# Single substitutions in a nanobody directed at ribosomal protein uS10

The nanobody covered a largely hydrophobic patch of the bacterial small ribosomal subunit protein uS10, formed mainly by a helix near the C terminus, the loops on either side of it and the final strand. All structures described here were modeled, and every effect on binding should be read as a prediction drawn from them rather than a measurement.

Target sequence: MAKQKIRIRLKAYDHKILDQSAEKIVDTAKRSGANVSGPIPLPTEKAVYTILRAVHKYKDSREQFEMRTHKRLIDILNPTPQTVDALMRLDLPSGVDIEIKL

Starting nanobody (VHH) sequence: EVQLVESGGGLVQPGGSLRLSCAASGFFFSFAWMSWVRQAPGKGLEWIGRITSAGSADYNPSLQSLVTISRDNSKNTLYLQMNSLRAEDTATYYCARNAYIRSHELDYWGQGTTVTVSS

Here is the predicted structure of the unmutated complex.
Amino acid sequence: MAKQKIRIRLKAYDHKILDQSAEKIVDTAKRSGANVSGPIPLPTEKAVYTILRAVHKYKDSREQFEMRTHKRLIDILNPTPQTVDALMRLDLPSGVDIEIKL
Amino acid sequence: EVQLVESGGGLVQPGGSLRLSCAASGFFFSFAWMSWVRQAPGKGLEWIGRITSAGSADYNPSLQSLVTISRDNSKNTLYLQMNSLRAEDTATYYCARNAYIRSHELDYWGQGTTVTVSS
Repeated sequence: MAKQKIRIRLKAYDHKILDQSAEKIVDTAKRSGANVSGPIPLPTEKAVYTILRAVHKYKDSREQFEMRTHKRLIDILNPTPQTVDALMRLDLPSGVDIEIKL
Repeated sequence: EVQLVESGGGLVQPGGSLRLSCAASGFFFSFAWMSWVRQAPGKGLEWIGRITSAGSADYNPSLQSLVTISRDNSKNTLYLQMNSLRAEDTATYYCARNAYIRSHELDYWGQGTTVTVSS
């Protein structure tokens, strides 16, 4: 039987929710008896937006803001069916994008 | 690639029983939650039930007395046992895989097998 690994990539704009979700996954997998590698921070993706604002009495202004996509990687090694069932029951918040590879 | 192939459909008389099979390949079946869904002609989809990796099943309350879901991980096969079949159970029956961690979503579907309950 081949060695099993579950790889989970998490992405979110809100790093607080991202880290809370990563902690839930790690804790759940560990309680089920699986070995866990991570959460490993991956490079943050940044997008910068510029807006023009018409301001009082013919004055123009510009504002810049940025959107950051924070990323984490978690590997779960040698998971059991109990590990998978526990992960499937997690109630993760919206706003976290989850990509899973087995 | 993920593949799900249903079989065992056909014509059965009212009051009869039938067991459907779903052969799975292209993924680690023993780690998957699996569902059965049906669609009667001209109707919407009706969820029948789901079975976890450990073999615990949950059912649509309206169908619970008529169906049993089981799995054989050594054969990568999901089963649906149906008893006391009625004309209204005529439908195409689909096997589907629950998405990992988002377990209320079904991410891969079979082609379906047709069950006709008629005298």

Residues were numbered sequentially along each chain, without an antibody numbering scheme. In the starting model, binder F28 and F31 of CDR1 lay near target Q4, binder W33 and CDR2 met the target helix around D85, and CDR3 reached target M88, I98, I100 and L102. Each round made one substitution in the template, meaning the best design up to that point, and was judged against it.

Round 1. T52Y in CDR2 left the ranking essentially unchanged. Binder T52 had only grazed target D85 and R89, and the tyrosine variant could not be placed reliably. The larger side chain offered no evident benefit, and threonine was kept.

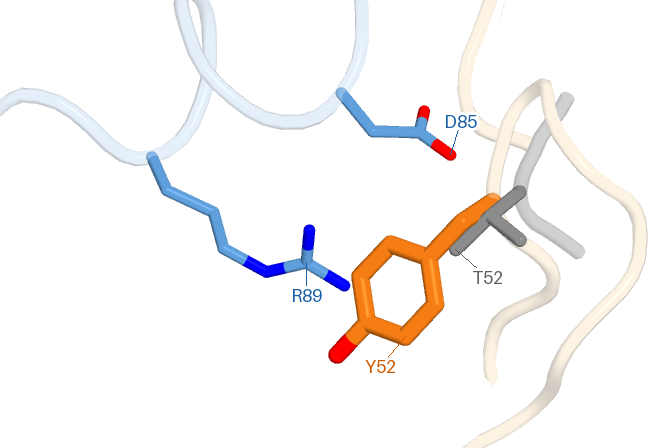
Binder substitution T52Y is shown with the old side chain in gray, the new one in orange, and target D85 and R89 in blue. These views use one predicted model apiece and draw its polar contacts as dashes; the text follows the consensus of the predictions, so the two can differ.

Round 2. I101E in CDR3 ranked lower than the template. Binder I101 had rested against target I98 and I100 on the final strand, whereas the glutamate variant had no dependable binding geometry. A carboxylate was probably a poor partner for these aliphatic side chains, which cannot compensate it for lost water. Isoleucine was retained.

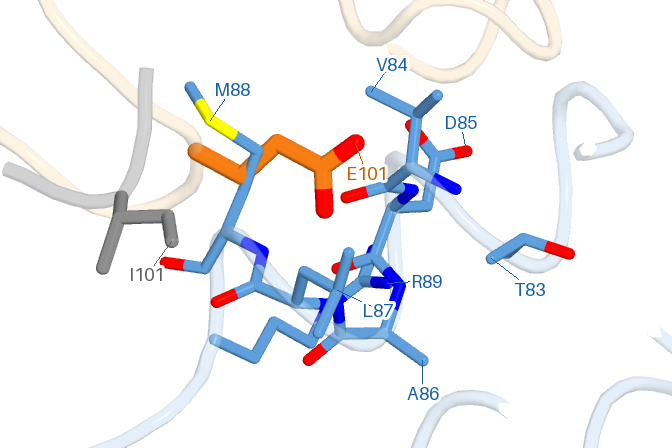
I101E is overlaid on the template pose, with target residues T83 through R89 drawn.

Round 3. S103R in CDR3 outperformed the template in silico. Binder S103 had touched target M88 and hydrogen-bonded to its backbone. Arginine preserved both interactions, added hydrogen bonds to the backbone of target R89 and L90, lay against R89 and formed a salt bridge with target D91. Its long, positively charged side chain appeared well suited to the carbonyls at the end of the helix and the acidic residue just beyond. S103R was carried forward.

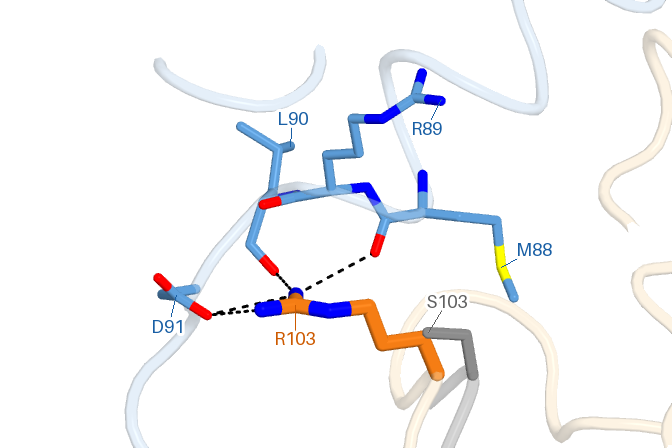
S103R is shown with target M88, R89, L90 and D91.

Round 4. S53K in CDR2 was predicted to destabilize the complex severely. In the template, binder S53 sat against target P81 and V84 and hydrogen-bonded to target D85 through both its backbone and its hydroxyl. No trustworthy pose emerged with lysine. Although lysine can pair with aspartate, it was probably too long for so close an approach to the helix, and it was discarded.

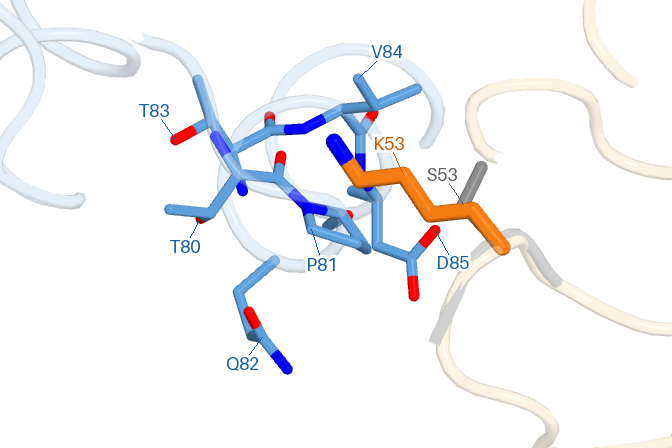
S53K is overlaid on the template pose beside target residues T80 through D85.

Round 5. S53Y ranked far lower than the template. The model left the variant's placement uncertain. Tyrosine has a hydroxyl, but carries it at the far end of a rigid ring, where it was unlikely to reproduce the short-range bond from serine to target D85. The template was unchanged.

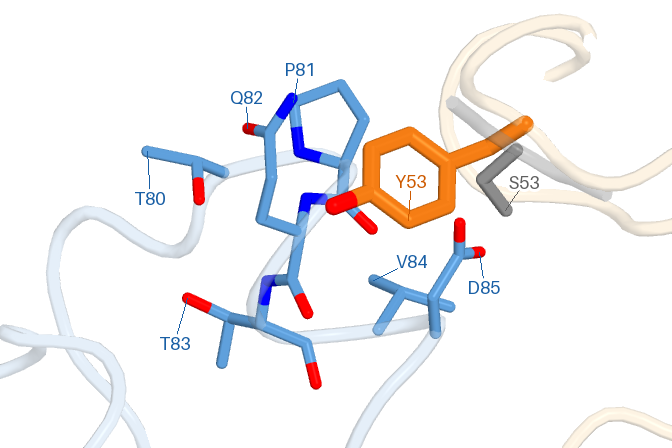
S53Y is superimposed on the template pose, with target residues T80 through D85 drawn.

Round 6. With S53M, the design greatly underperformed in silico. The serine contacts with target P81, V84 and D85 again gave way to a poorly defined pose. Methionine is uncharged and flexible, so the result suggested that excess length and the loss of a nearby hydroxyl were the liabilities it shared with lysine and tyrosine. It was not adopted.

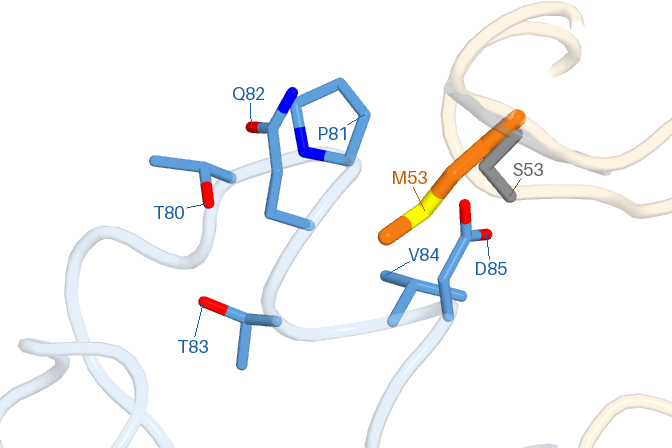
S53M is placed on the template pose next to target residues T80 through D85.

Round 7. W33N in CDR1 ranked much lower. The indole of binder W33 had spread across target D85, M88 and R89 while donating a hydrogen bond to D85. The asparagine variant could not be positioned with confidence. An amide can also donate a hydrogen bond, but presumably could not replace the broad ring surface against the helix, and tryptophan stayed.

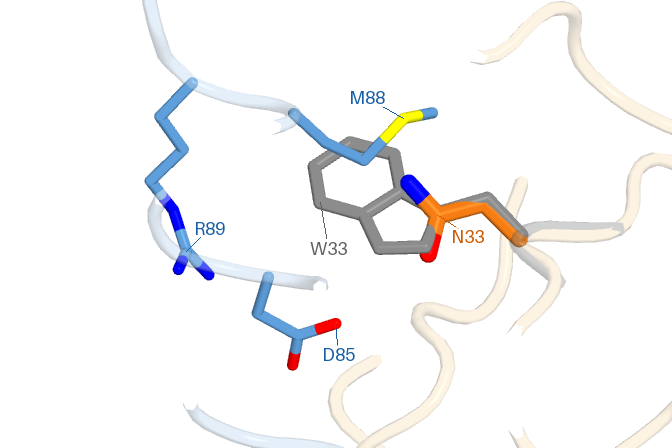
W33N is overlaid on the template pose with target D85, M88 and R89.

Round 8. A large destabilization was predicted for A99W in CDR3. Binder A99 had made only marginal contact with target M88, and the tryptophan variant yielded no reliable pose. Sparse contact need not mean spare room: the indole may have crowded the interface or altered the shape of CDR3. Alanine was kept.

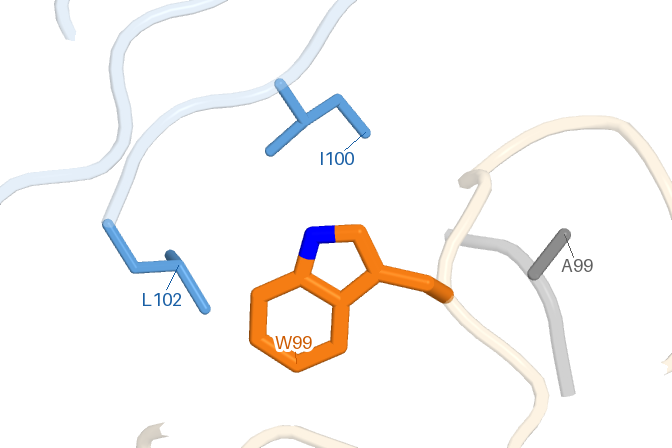
A99W is superimposed on the template pose near target I100 and L102.

Round 9. F31H in CDR1 underperformed the template in silico. Binder F31 had nestled among target Q4, P79, T80, P81, V84 and L102, while the arrangement with histidine remained uncertain. This mostly nonpolar site probably suited a phenyl ring better than a smaller, more polar imidazole, and the substitution was dropped.

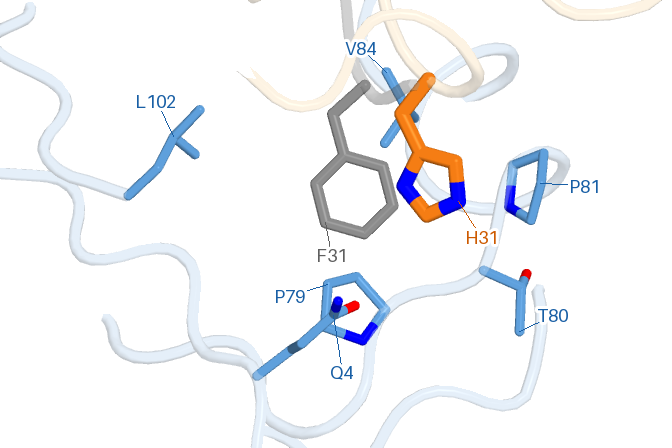
F31H is shown with target Q4, P79, T80, P81, V84 and L102.

Round 10. Y100D in CDR3 was predicted to destabilize the complex strongly. Binder Y100 had covered target I100 and L102 at the end of the final strand, and no well-supported pose was found with aspartate. As in round 2, the likely cost lay in exchanging nonpolar contact for a charge beside a hydrophobic strand. Tyrosine was retained.

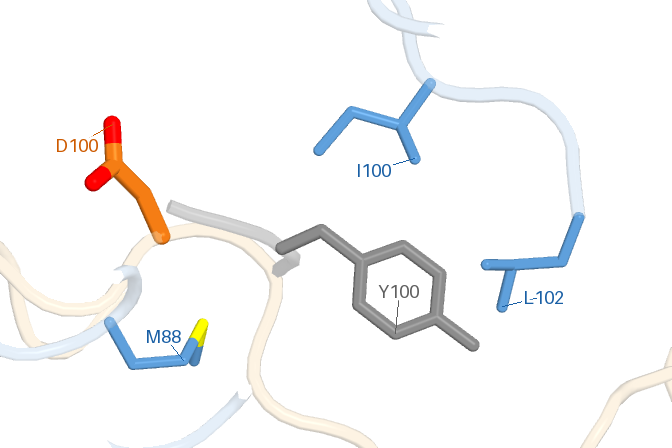
Y100D is overlaid on the template pose with target M88, I100 and L102.

Round 11. S53T in CDR2 ranked far higher than the template. Threonine kept the backbone and side-chain hydrogen bonds that serine had made to target D85 and added one to the backbone of target P81. Its packing shifted from target P81 and V84 to P81 and D85. The gain came even though binder T52 and the backbone of binder A54 lost their hydrogen bonds to D85. Unlike lysine, tyrosine and methionine, threonine held a hydroxyl close to the main chain, and its extra methyl group may have improved the fit or helped to orient that hydroxyl. S53T joined S103R in the template.

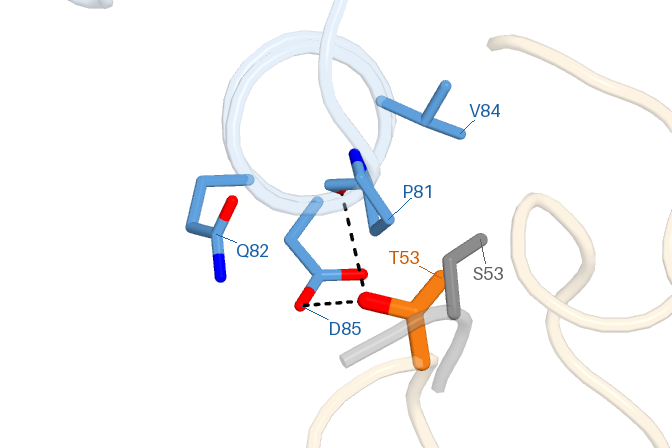
S53T is shown with target P81, Q82, V84 and D85.

Round 12. R102I in CDR3 underperformed by a wide margin in silico. Binder R102 had lain against target I98, whereas isoleucine contacted target I25 and L92. Elsewhere, binder R103 lost both its packing against target M88 and its hydrogen bond to that residue's backbone, and binder F31 lost contact with target P79. The new hydrophobic contacts apparently did not repay these wider losses, and arginine stayed.

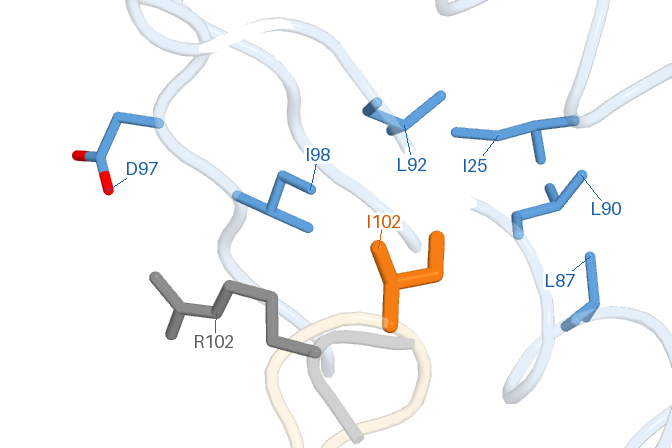
R102I is shown among target I25, L87, L90, L92, D97 and I98.

Round 13. The R103W variant ranked far lower. Tryptophan still touched target M88 and bonded to its backbone, and binder Y100 gained a contact with M88. However, the hydrogen bond from arginine to the backbone of target L90 and the salt bridge with target D91 were gone. Serine had lacked these too, suggesting that the value of arginine lay in its charge and polar reach more than its bulk. R103 was kept.

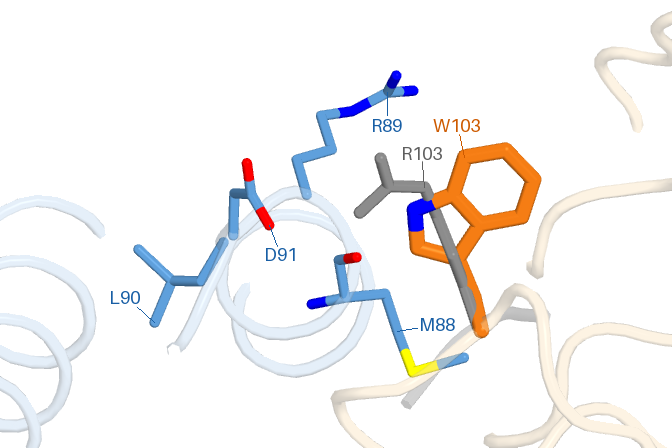
R103W is shown beside target M88, R89, L90 and D91.

Round 14. F28I in CDR1 was predicted to stabilize the complex. Binder F28 had contacted target Q4 and L102, and isoleucine retained only the contact with Q4. The contacts therefore did not explain the gain, although a smaller, branched residue may have suited the loop better. F28I was carried forward with S53T and S103R.

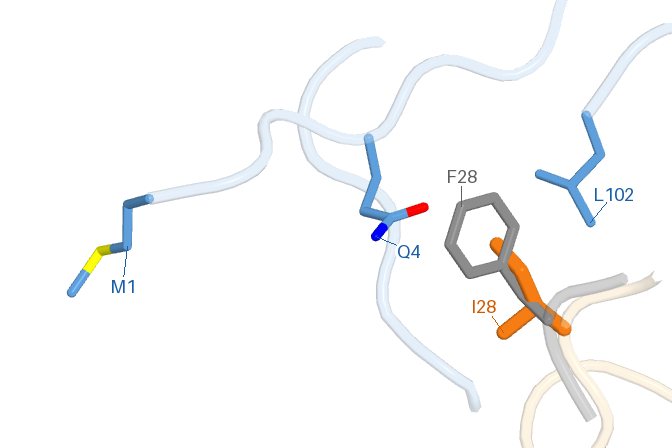
F28I is shown with target M1, Q4 and L102.

Round 15. I101L in CDR3 ranked about level with the template. Leucine maintained the contacts of isoleucine with target I98 and I100 and also reached target I8, L87 and L92, while binder A54 regained its backbone hydrogen bond to target D85. These additions brought no clear advantage, suggesting that either aliphatic residue satisfied the site. Isoleucine remained in the template.

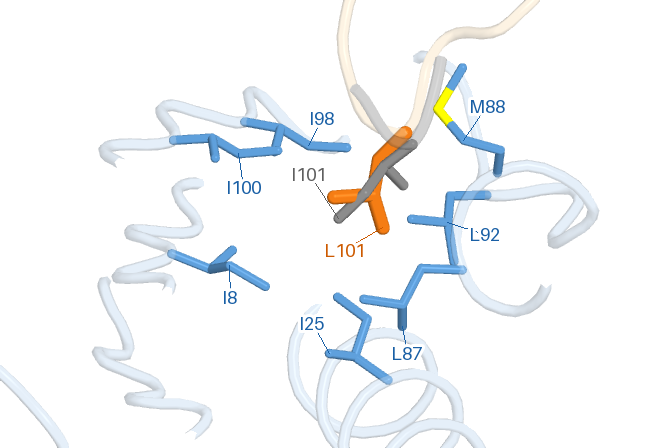
I101L is shown among target I8, I25, L87, M88, L92, I98 and I100.

Round 16. R102Y in CDR3 substantially underperformed in silico. In this template, binder R102 hydrogen-bonded to the backbone of target L92, P93 and V96 as well as resting on target I98. Tyrosine kept the I98 contact and bonded to the backbone of V96 and I98, but lost the bonds to L92 and P93. Binder R103 also ceased to touch target R89. Together with round 12, this suggested that arginine both fitted the target loop and helped to position its neighbor. The substitution was rejected.

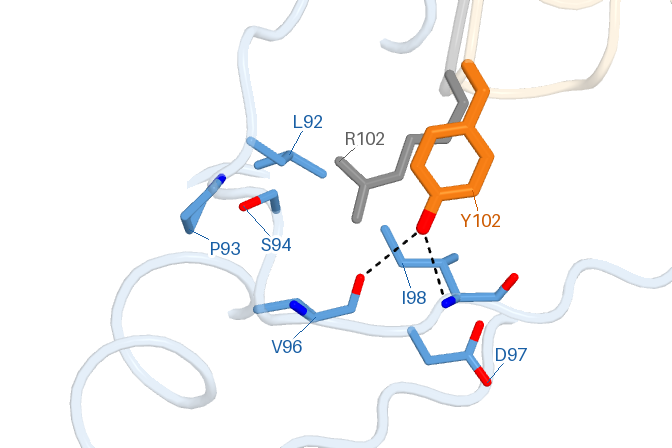
R102Y is shown with target L92, P93, S94, V96, D97 and I98.

The best design overall was the template established in round 14, which combined F28I, S53T and S103R. It ranked far higher than the starting nanobody, and its interface was predicted with confidence.

Final sequence: EVQLVESGGGLVQPGGSLRLSCAASGFIFSFAWMSWVRQAPGKGLEWIGRITTAGSADYNPSLQSLVTISRDNSKNTLYLQMNSLRAEDTATYYCARNAYIRRHELDYWGQGTTVTVSS

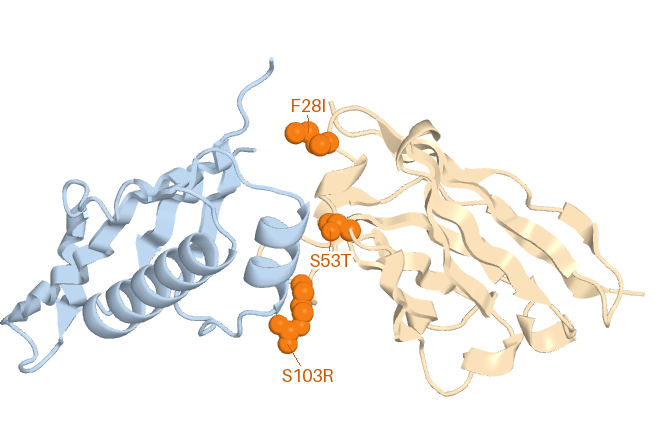
The whole final complex is shown with the target in pale blue, the binder in pale orange, and the side chains introduced by F28I, S53T and S103R as orange spheres.

Along the target helix, the predictions favored a small hydroxyl-bearing residue at binder position 53, preferably threonine, and tryptophan at binder position 33, both hydrogen-bonded to target D85. On the nonpolar surfaces they favored phenylalanine at binder position 31, near target P81 and V84, and tyrosine at 100 with isoleucine or leucine at 101 against the final strand. At the helix end and the following loop they favored arginines at binder positions 102 and 103, which bonded to the target backbone, with R103 also pairing with target D91. Isoleucine was preferred to phenylalanine at binder position 28, for reasons the contacts left open.

The predictions disfavored long or bulky side chains at binder position 53, tryptophan at 99, acidic residues at 100 and 101, and smaller polar replacements for the rings at 31 and 33. They also disfavored exchanging the arginines at 102 and 103 for the hydrophobic or aromatic residues tried, even when new contacts appeared.